A histidine on one of the target's helices lay at the heart of this site, surrounded by aromatic side chains from the starting nanobody. The target was a DUF1987 domain-containing protein from Bacteroidota, possibly just one domain of it.

Target sequence: MDDLFLKKTFNSPEVEFLADTGELSMAGRSIPEDPGEFYDRLIEWIKDYFVNPANKTVLSIKLEYINSGSSKYLLELLRIMKINHENGKQVHVKWYFEDGDESIQELGQHYEQTVQLPFEHIEYS

Starting nanobody: QVQLQESGGGLVQAGGSLRLSCAASGSLADFDWVGWYRQAPGKQREFVAISTDTYTIYAGSVKGRFTISRDNAKNTVYLQMNSLEPEDTAVYYCNVLKDLKLYWGQGTQVTVSA

Predicted starting complex, target first:
């Protein structure tokens, strides 16, 4: 299965999903004009990936900003991770937040409480 | 600023039903999601249900018994709770996500007696 690479734009994060290693990352700002169009590509890739995933899947999320239109799609992506975790796949989430960004920090804690996946919350400066 | 007010809690016997309401000071259409969480004494707050404009998610422990719904005209979120068990006893909180910020209500007590 092919890797997914999307270049960062002003309104959308850089995406690097590596199928062989299970290292999945997104970084930047998530304020796309059409969040469904952007996130459906990630969601479809993730569904296909979990047919035969790497031994361990780590999703790293480093968002400077996320709008309300995007946050529900990120929740859907995490829900798919949860379903596969419940089916025995090894899944972890790394949630990055900038020092002092209480909004991003609290959102990550809320996602963790909601989906009940192993999260690591990583503060950076 | 979003204000949330839960109501509809109370005492009910096991097997009974309750409907919780959460009135929001803003339009439900402006929220990315709305949800219900609960906290039993001595335990951490736990997820119950979430509703977006396209899908719902339920905790495994309430799936098939609880239904989240919305009335956009009244800016109110509901939690219909059927087949209640003593383990459902908790303070129930609604929340919303708007503009990357989480807003919480003050909670309503639900007590299920054997």
């Amino acid at each position: 299965m092919d890797d997914l690479f999307l270049k960062k734009t002003f309104n959308s994060p850089e995406v690097e999903f590596l199928a062989d290693t299970g290292e999945l990352s997104m970084a930047g700002r998530s304020i796309p004009e059409d969040p469904g169009e952007f996130y459906d590509r990630l969601i479809e890739w993730i569904k296909d990936y979990f047919v035969n995933p790497a031994n361990k899947t780590v999703l790293s999320i480093k968002l400077e900003y996320i709008n309300s239109g995007s946050s529900k799609y990120l929740l859907e992506l995490l829900r798919i991770m949860k379903i596969n975790h419940e089916n025995g796949k090894q899944v972890h989430v790394k949630w990055y937040f900038e020092d002092g960004d209480e909004s991003i920090q609290e959102l990550g804690q809320h996602y963790e409480q909601t989906v009940q996946l192993p999260f690591e919350h990583i503060e950076y400066s | 600023q979003v204000q949330l007010q839960e109501s509809g809690g109370g005492l009910v016997q096991a097997g009974g039903s309750l409907r919780l309401s959460c009135a929001a000071s803003g339009s439900l259409a402006d929220f990315d999601w709305v949800g219900w969480y609960r906290q039993a004494p001595g335990k951490q707050r736990e997820f119950v249900a979430i509703s977006t404009d396209t899908y719902t998610i339920y905790a495994g422990s309430v799936k098939g018994r609880f239904t989240i719904s919305r009335d956009n005209a009244k800016n109110t979120v509901y939690l219909q709770m059927n087949s209640l068990e003593p383990e459902d006893t908790a303070v129930y909180y609604c929340n919303v996500l708007k503009d990357l910020k989480l807003y919480w209500g003050q909670g309503t007590q639900v007590t299920v007696s054997a």

Residues are numbered sequentially along each chain, without an antibody numbering scheme. All structures and outcomes here were predicted by a model, and none was tested experimentally. Each mutant altered the nanobody and was compared with the baseline, the best design up to that point.

## Mutant 1: Y55T/L102R

In CDR2, Y55 hydrogen-bonded to the backbone of target K72 and E76, while L102 in CDR3 rested against target H110. With Y55T/L102R, predicted affinity fell sharply. The model found no reliable binding arrangement, so neither change could be blamed individually.

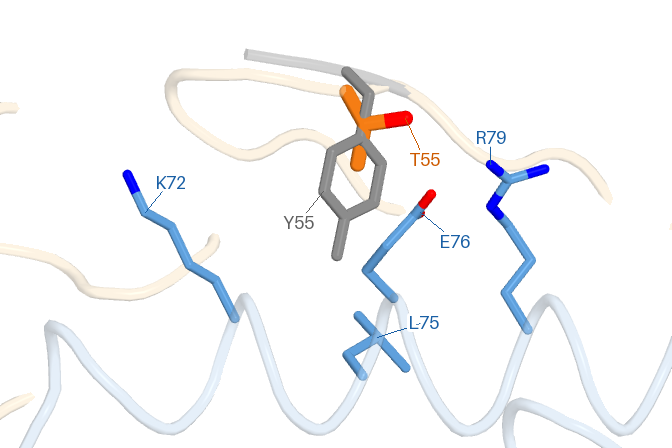
Y55T laid onto the baseline's pose near target K72, L75, E76 and R79, with the old side chain gray, the new one orange and target residues blue. Here and below, any dashes link polar atoms that lie close in one sampled model; the discussion ignores those that don't recur across predictions.

## Mutant 2: D99S/L100Q

In CDR3, D99 only grazed target S68, and L100 lay against target I66, S103 and L107. Given D99S/L100Q, the model expected greatly improved binding, and this became the baseline. S99 hydrogen-bonded to target S68, while Q100 bonded to target S103 and the I66 backbone. Neutral polar groups probably suited this edge of the site, with its exposed hydroxyls and backbone.

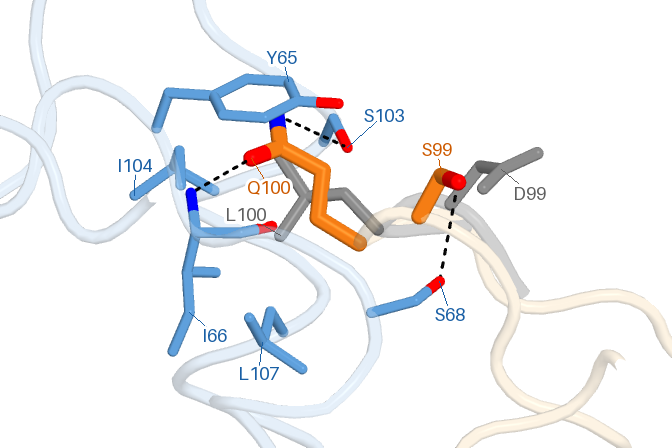
D99S/L100Q beside target Y65, I66, S68, S103 and L107.

## Mutant 3: D32S/K98H

D32 in CDR1 hydrogen-bonded to target S68, S71 and the G69 backbone; K98 in CDR3 had no lasting partner. Put simply, D32S/K98H was predicted to stick about as tightly as before, and was not kept. Both new residues bonded to target S68, perhaps offsetting the aspartate's lost network.

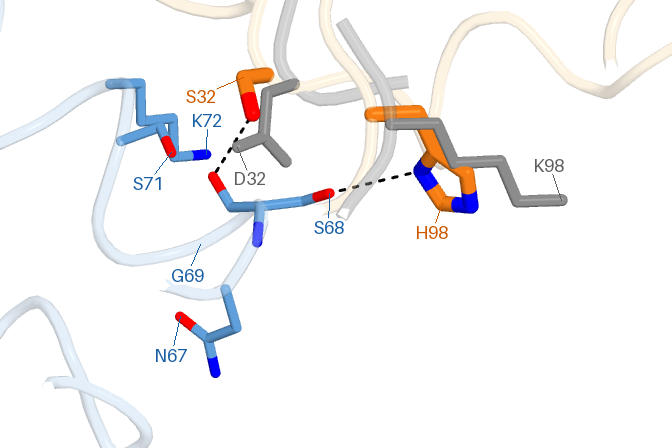
D32S/K98H near target S68, G69 and S71.

## Mutant 4: W33Y/L97D

Consider W33Y/L97D. W33 in CDR1 spanned target S71, L75, H110 and Y111, and L97 in CDR3 touched target L107. Computed affinity was lowered drastically, and no dependable complex emerged. A smaller ring could have left a gap, and placing a carboxylate against leucine could have carried a cost for shedding water.

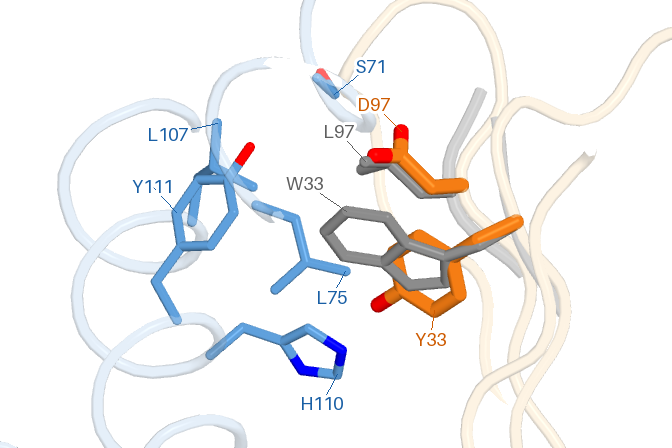
W33Y/L97D laid onto the baseline's pose near target S71, L75, L107, H110 and Y111.

## Mutant 5: T52E/Y55E

In CDR2, T52 touched target K72, while Y55 bonded to that lysine's backbone and covered target L75 and R79. Given T52E/Y55E, the model expected severely diminished binding and could not place the nanobody convincingly. Despite the positive charges nearby, losing the ring or approaching the acidic target E76 may have been costly.

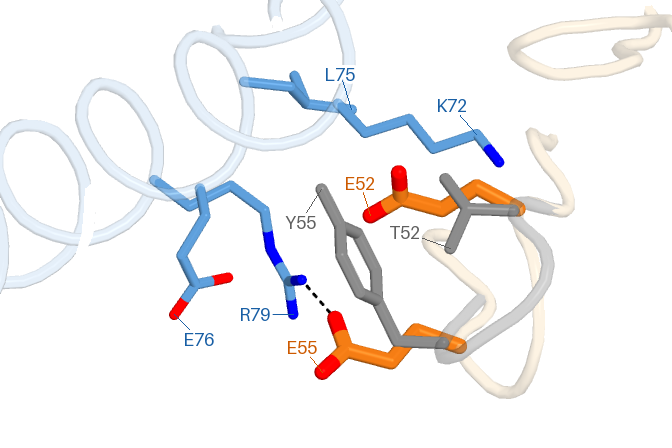
T52E/Y55E near target K72, L75, E76 and R79.

## Mutant 6: Q100S

Q100 in CDR3 reached target Y65, S103 and the I66 backbone. Q100S made the nanobody stick less tightly in the prediction. Serine kept the bond to target I66 but lost Y65 and S103, suggesting that it was too short to bridge the target's loop and helix.

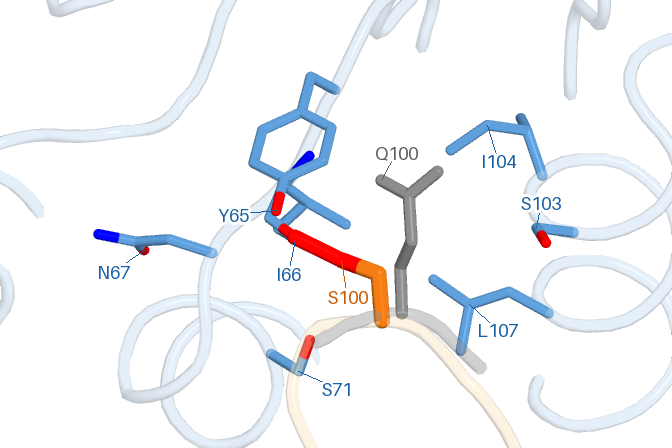
Q100S beside target Y65, I66 and S103.

## Mutant 7: Y55R/N95Y

Consider Y55R/N95Y. Y55 lay across target L75 and R79, and N95 in CDR3 hydrogen-bonded to target H110. Predicted affinity was lowered. R55 formed a salt bridge with target E76 but approached the like-charged R79. Y95 kept the histidine bond, yet the binder's W33 and Y37 lost bonds to target H110 and T114, respectively. Repulsion or crowding could have been responsible.

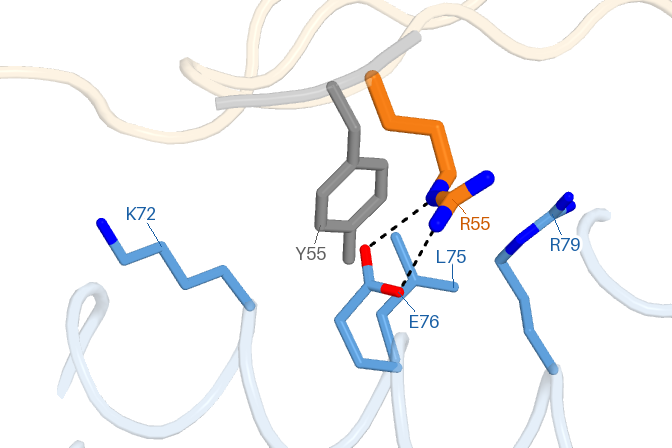
Y55R among target K72, L75, E76 and R79.

## Mutant 8: K98R

K98 in CDR3 made no persistent contact with the target. Given K98R, the model expected essentially unaltered binding, and the baseline stayed. Arginine found no steady partner either, as might be expected when one exposed positive charge replaces another.

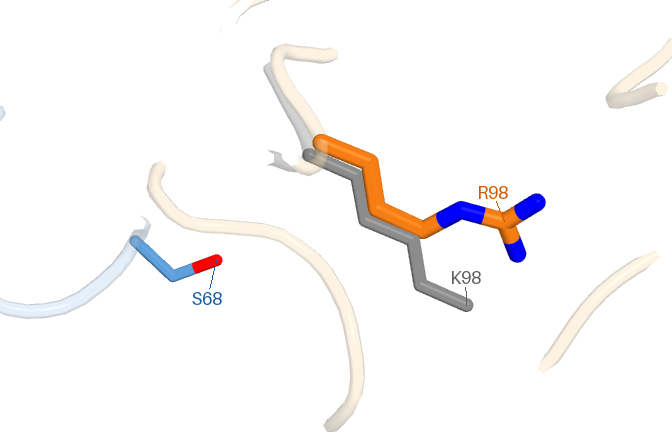
K98R near target S68.

## Mutant 9: D32Q/Q100T

D32 engaged target S68, G69 and S71, while Q100 bonded to target I66 and S103. D32Q/Q100T was predicted to stick far less tightly, with no trustworthy arrangement of the chains. Lengthening one side chain and shortening the other may have disrupted both hydrogen-bond networks.

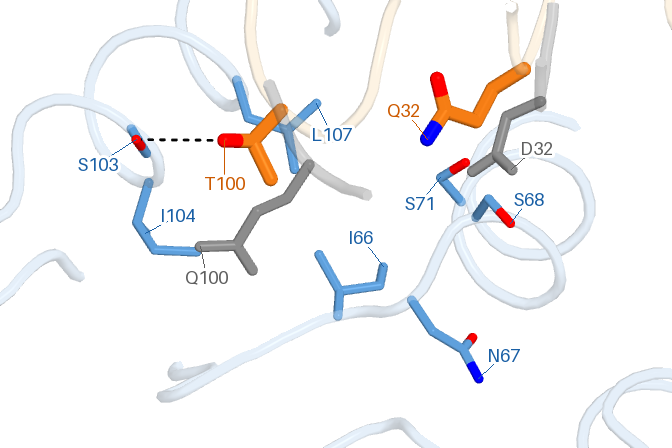
D32Q/Q100T near target I66, S68, S71 and S103.

## Mutant 10: I57H/S99L

Consider I57H/S99L. I57 in CDR2 touched target L75 and R79, and S99 hydrogen-bonded to target S68. Modelled affinity dropped. H57 retained only target R79, and L99, lacking a hydroxyl, merely brushed S68. Either loss could have contributed.

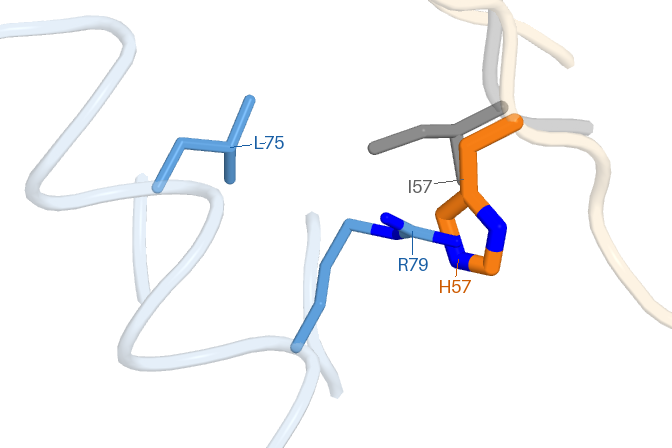
I57H beside target L75 and R79.

## Mutant 11: Y55K/I57K

Y55 and I57 both rested on target L75 and R79. Given Y55K/I57K, the model expected much weaker binding and settled on no credible complex. The lysines probably sacrificed hydrophobic contact while bringing positive charge close to the target's arginine.

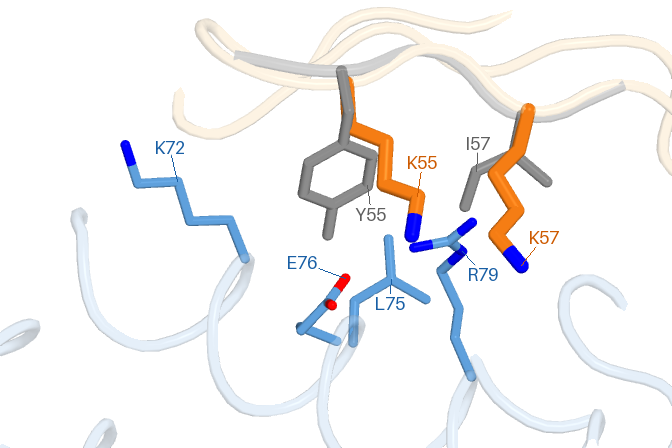
Y55K/I57K laid onto the baseline's pose near target K72, L75, E76 and R79.

## Mutant 12: I57D

I57 offered a nonpolar surface to target L75 and R79. Put simply, I57D made the nanobody stick more tightly in the model, and it joined the baseline. D57 gave up the leucine contact but formed salt bridges with target R79 and K82. Complementing this positive patch apparently outweighed the lost packing.

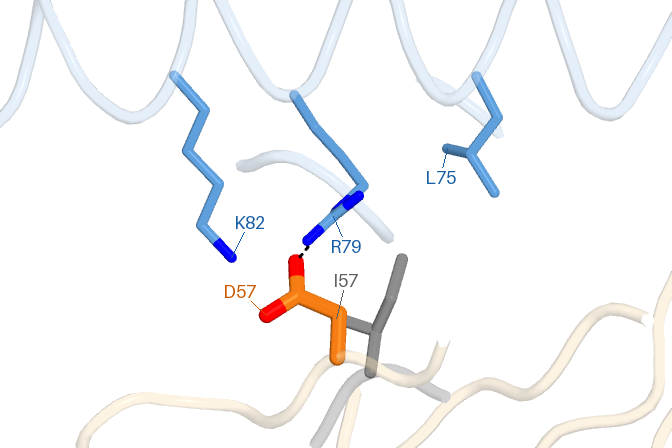
I57D beside target L75, R79 and K82.

## Mutant 13: D57Q/N95V

Consider D57Q/N95V. D57 paired with target R79 and K82, and N95 bonded to target H110. Predicted affinity fell steeply, and the placement of the nanobody became uncertain. Glutamine cannot form salt bridges, and valine's side chain cannot hydrogen-bond, so either change might have mattered.

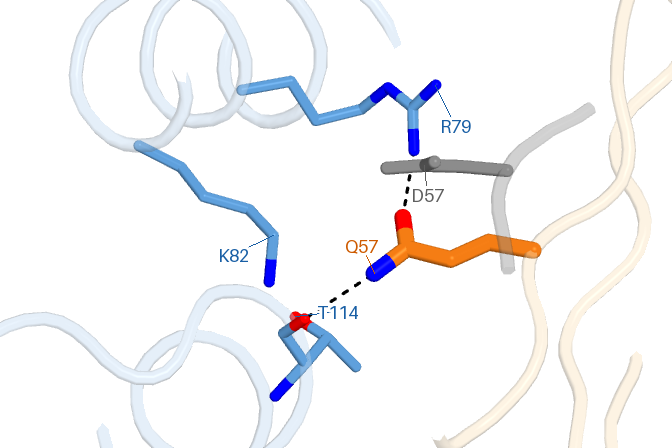
D57Q near target R79, K82 and T114.

## Mutant 14: D53W

D53 in CDR2 formed a salt bridge with target K72. Given D53W, the model expected diminished binding. Tryptophan scarcely reached the lysine, suggesting that its extra surface could not replace the charge pair.

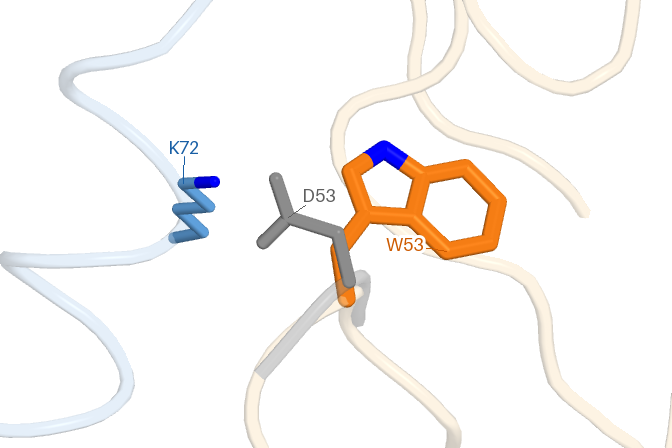
D53W beside target K72.

## Mutant 15: T54R/Y55F

In CDR2, T54 had no steady partner, while Y55 covered target L75, E76 and R79 and bonded to the K72 and E76 backbone. T54R/Y55F was predicted to stick far more tightly and became the baseline. R54 formed salt bridges with target D40 and E76 and leaned on Y73. F55 kept the ring's packing without the hydroxyl's bonds. Reaching the acidic patch was a plausible source of the gain, although the changes arrived together.

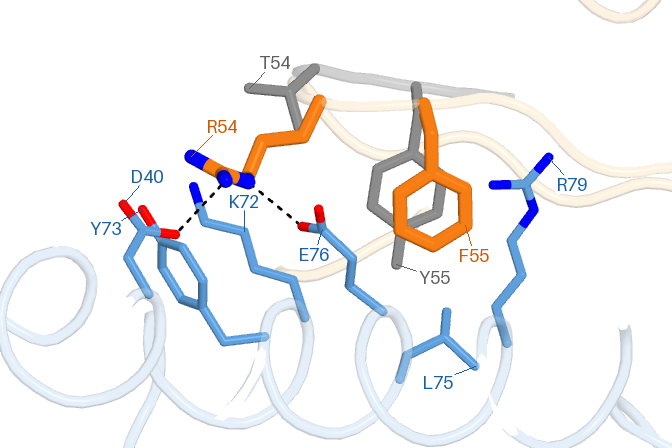
T54R/Y55F among target D40, K72, Y73, L75, E76 and R79.

## Mutant 16: R54P

Consider R54P, at the residue linking target D40, Y73 and E76. Computed affinity was lowered greatly. Proline made only glancing contact with target E76, and the binder's D32 lost bonds to the backbone of target S71 and K72. This supported a role for the arginine, though proline may also have distorted CDR2.

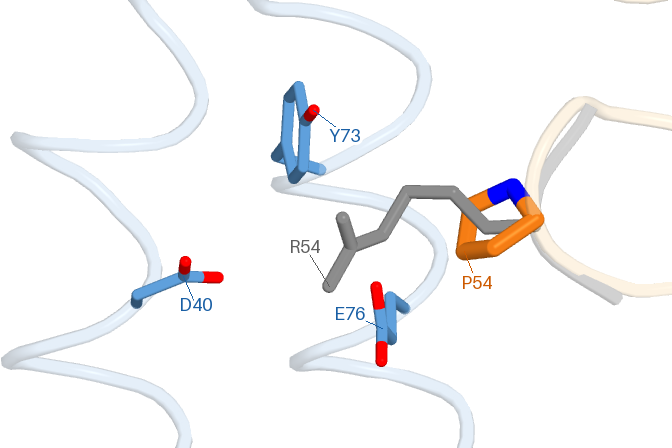
R54P near target D40, Y73 and E76.

## Mutant 17: F55R/L102F

F55 covered target L75, E76 and R79, and L102 touched target H110. Given F55R/L102F, the model expected greatly diminished binding. F102 added contact with target L107. R55 paired with target E76 but lost the ring's packing and again sat near R79, a likely liability that this double change could not isolate.

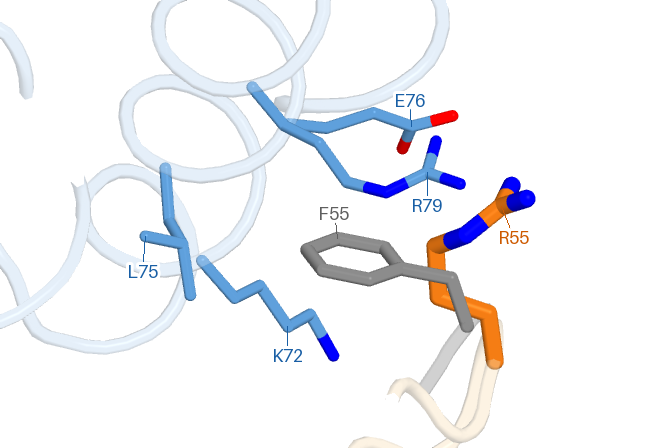
F55R among target K72, L75, E76 and R79.

## Mutant 18: L97R/Q100H

In CDR3, L97 touched target L107, and Q100 now engaged only target I66. L97R/Q100H was predicted to stick much as before and was not adopted. R97 still reached target L107 and added a hydrogen bond to S71, while H100 preserved the I66 backbone bond. Both replacements seemed able to fill the old roles.

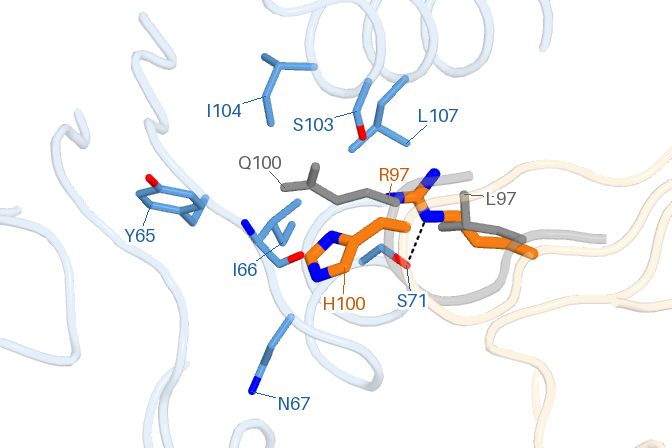
L97R/Q100H near target I66, N67, S71, S103 and L107.

## Mutant 19: F55Y/T56W

Consider F55Y/T56W. In CDR2, F55 lay over target L75, E76 and R79, while T56 hardly met R79. Predicted affinity was lowered. Y55 regained its bonds to the backbone of target K72 and E76, W56 remained marginal, and the binder's I50 lost contact with target T114. These contacts did not clearly explain the decline.

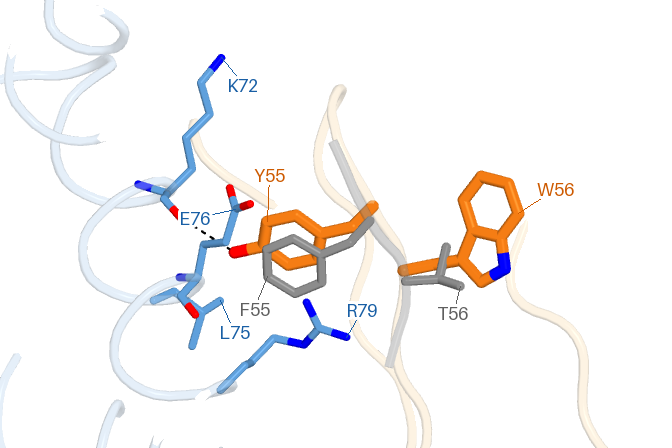
F55Y/T56W near target K72, L75, E76 and R79.

## What the predictions favored

The best design was mutant 15, carrying T54R/Y55F/D57D's predecessor changes in full as T54R/Y55F/I57D/D99S/L100Q. It was predicted to bind far better than the starting nanobody, with a confidently modelled interface.

Final nanobody: QVQLQESGGGLVQAGGSLRLSCAASGSLADFDWVGWYRQAPGKQREFVAISTDRFTDYAGSVKGRFTISRDNAKNTVYLQMNSLEPEDTAVYYCNVLKSQKLYWGQGTQVTVSA

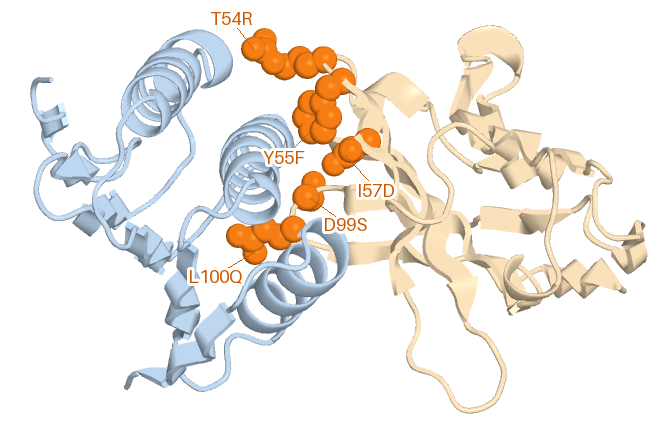
The whole final complex, with the target pale blue, the nanobody pale orange and side chains differing from the start as orange spheres.

The modelled core rested on binder W33 and L97 against target L107, with W33, Y37, N95, L102 and W104 surrounding target H110. Framework F47 and CDR2 I50 covered target T114. The predictions favored preserving this core, although its residues were changed only in pairs, if at all.

In CDR2, they favored charges matched to their immediate neighbors: aspartate at 53 for target K72, arginine at 54 for D40 and E76, and aspartate at 57 for R79 and K82. Position 55 fared best with an aromatic ring over target L75. Along the target's loop, the preference was for hydrogen-bonding side chains: binder D32 and S99 near target S68, and glutamine, or possibly histidine, at 100 near target I66.

The predictions argued against tryptophan at 53, proline at 54 and serine at 100. Every mutant with a charged residue at 55, or a leucine at 99, also fared worse, though always alongside another change.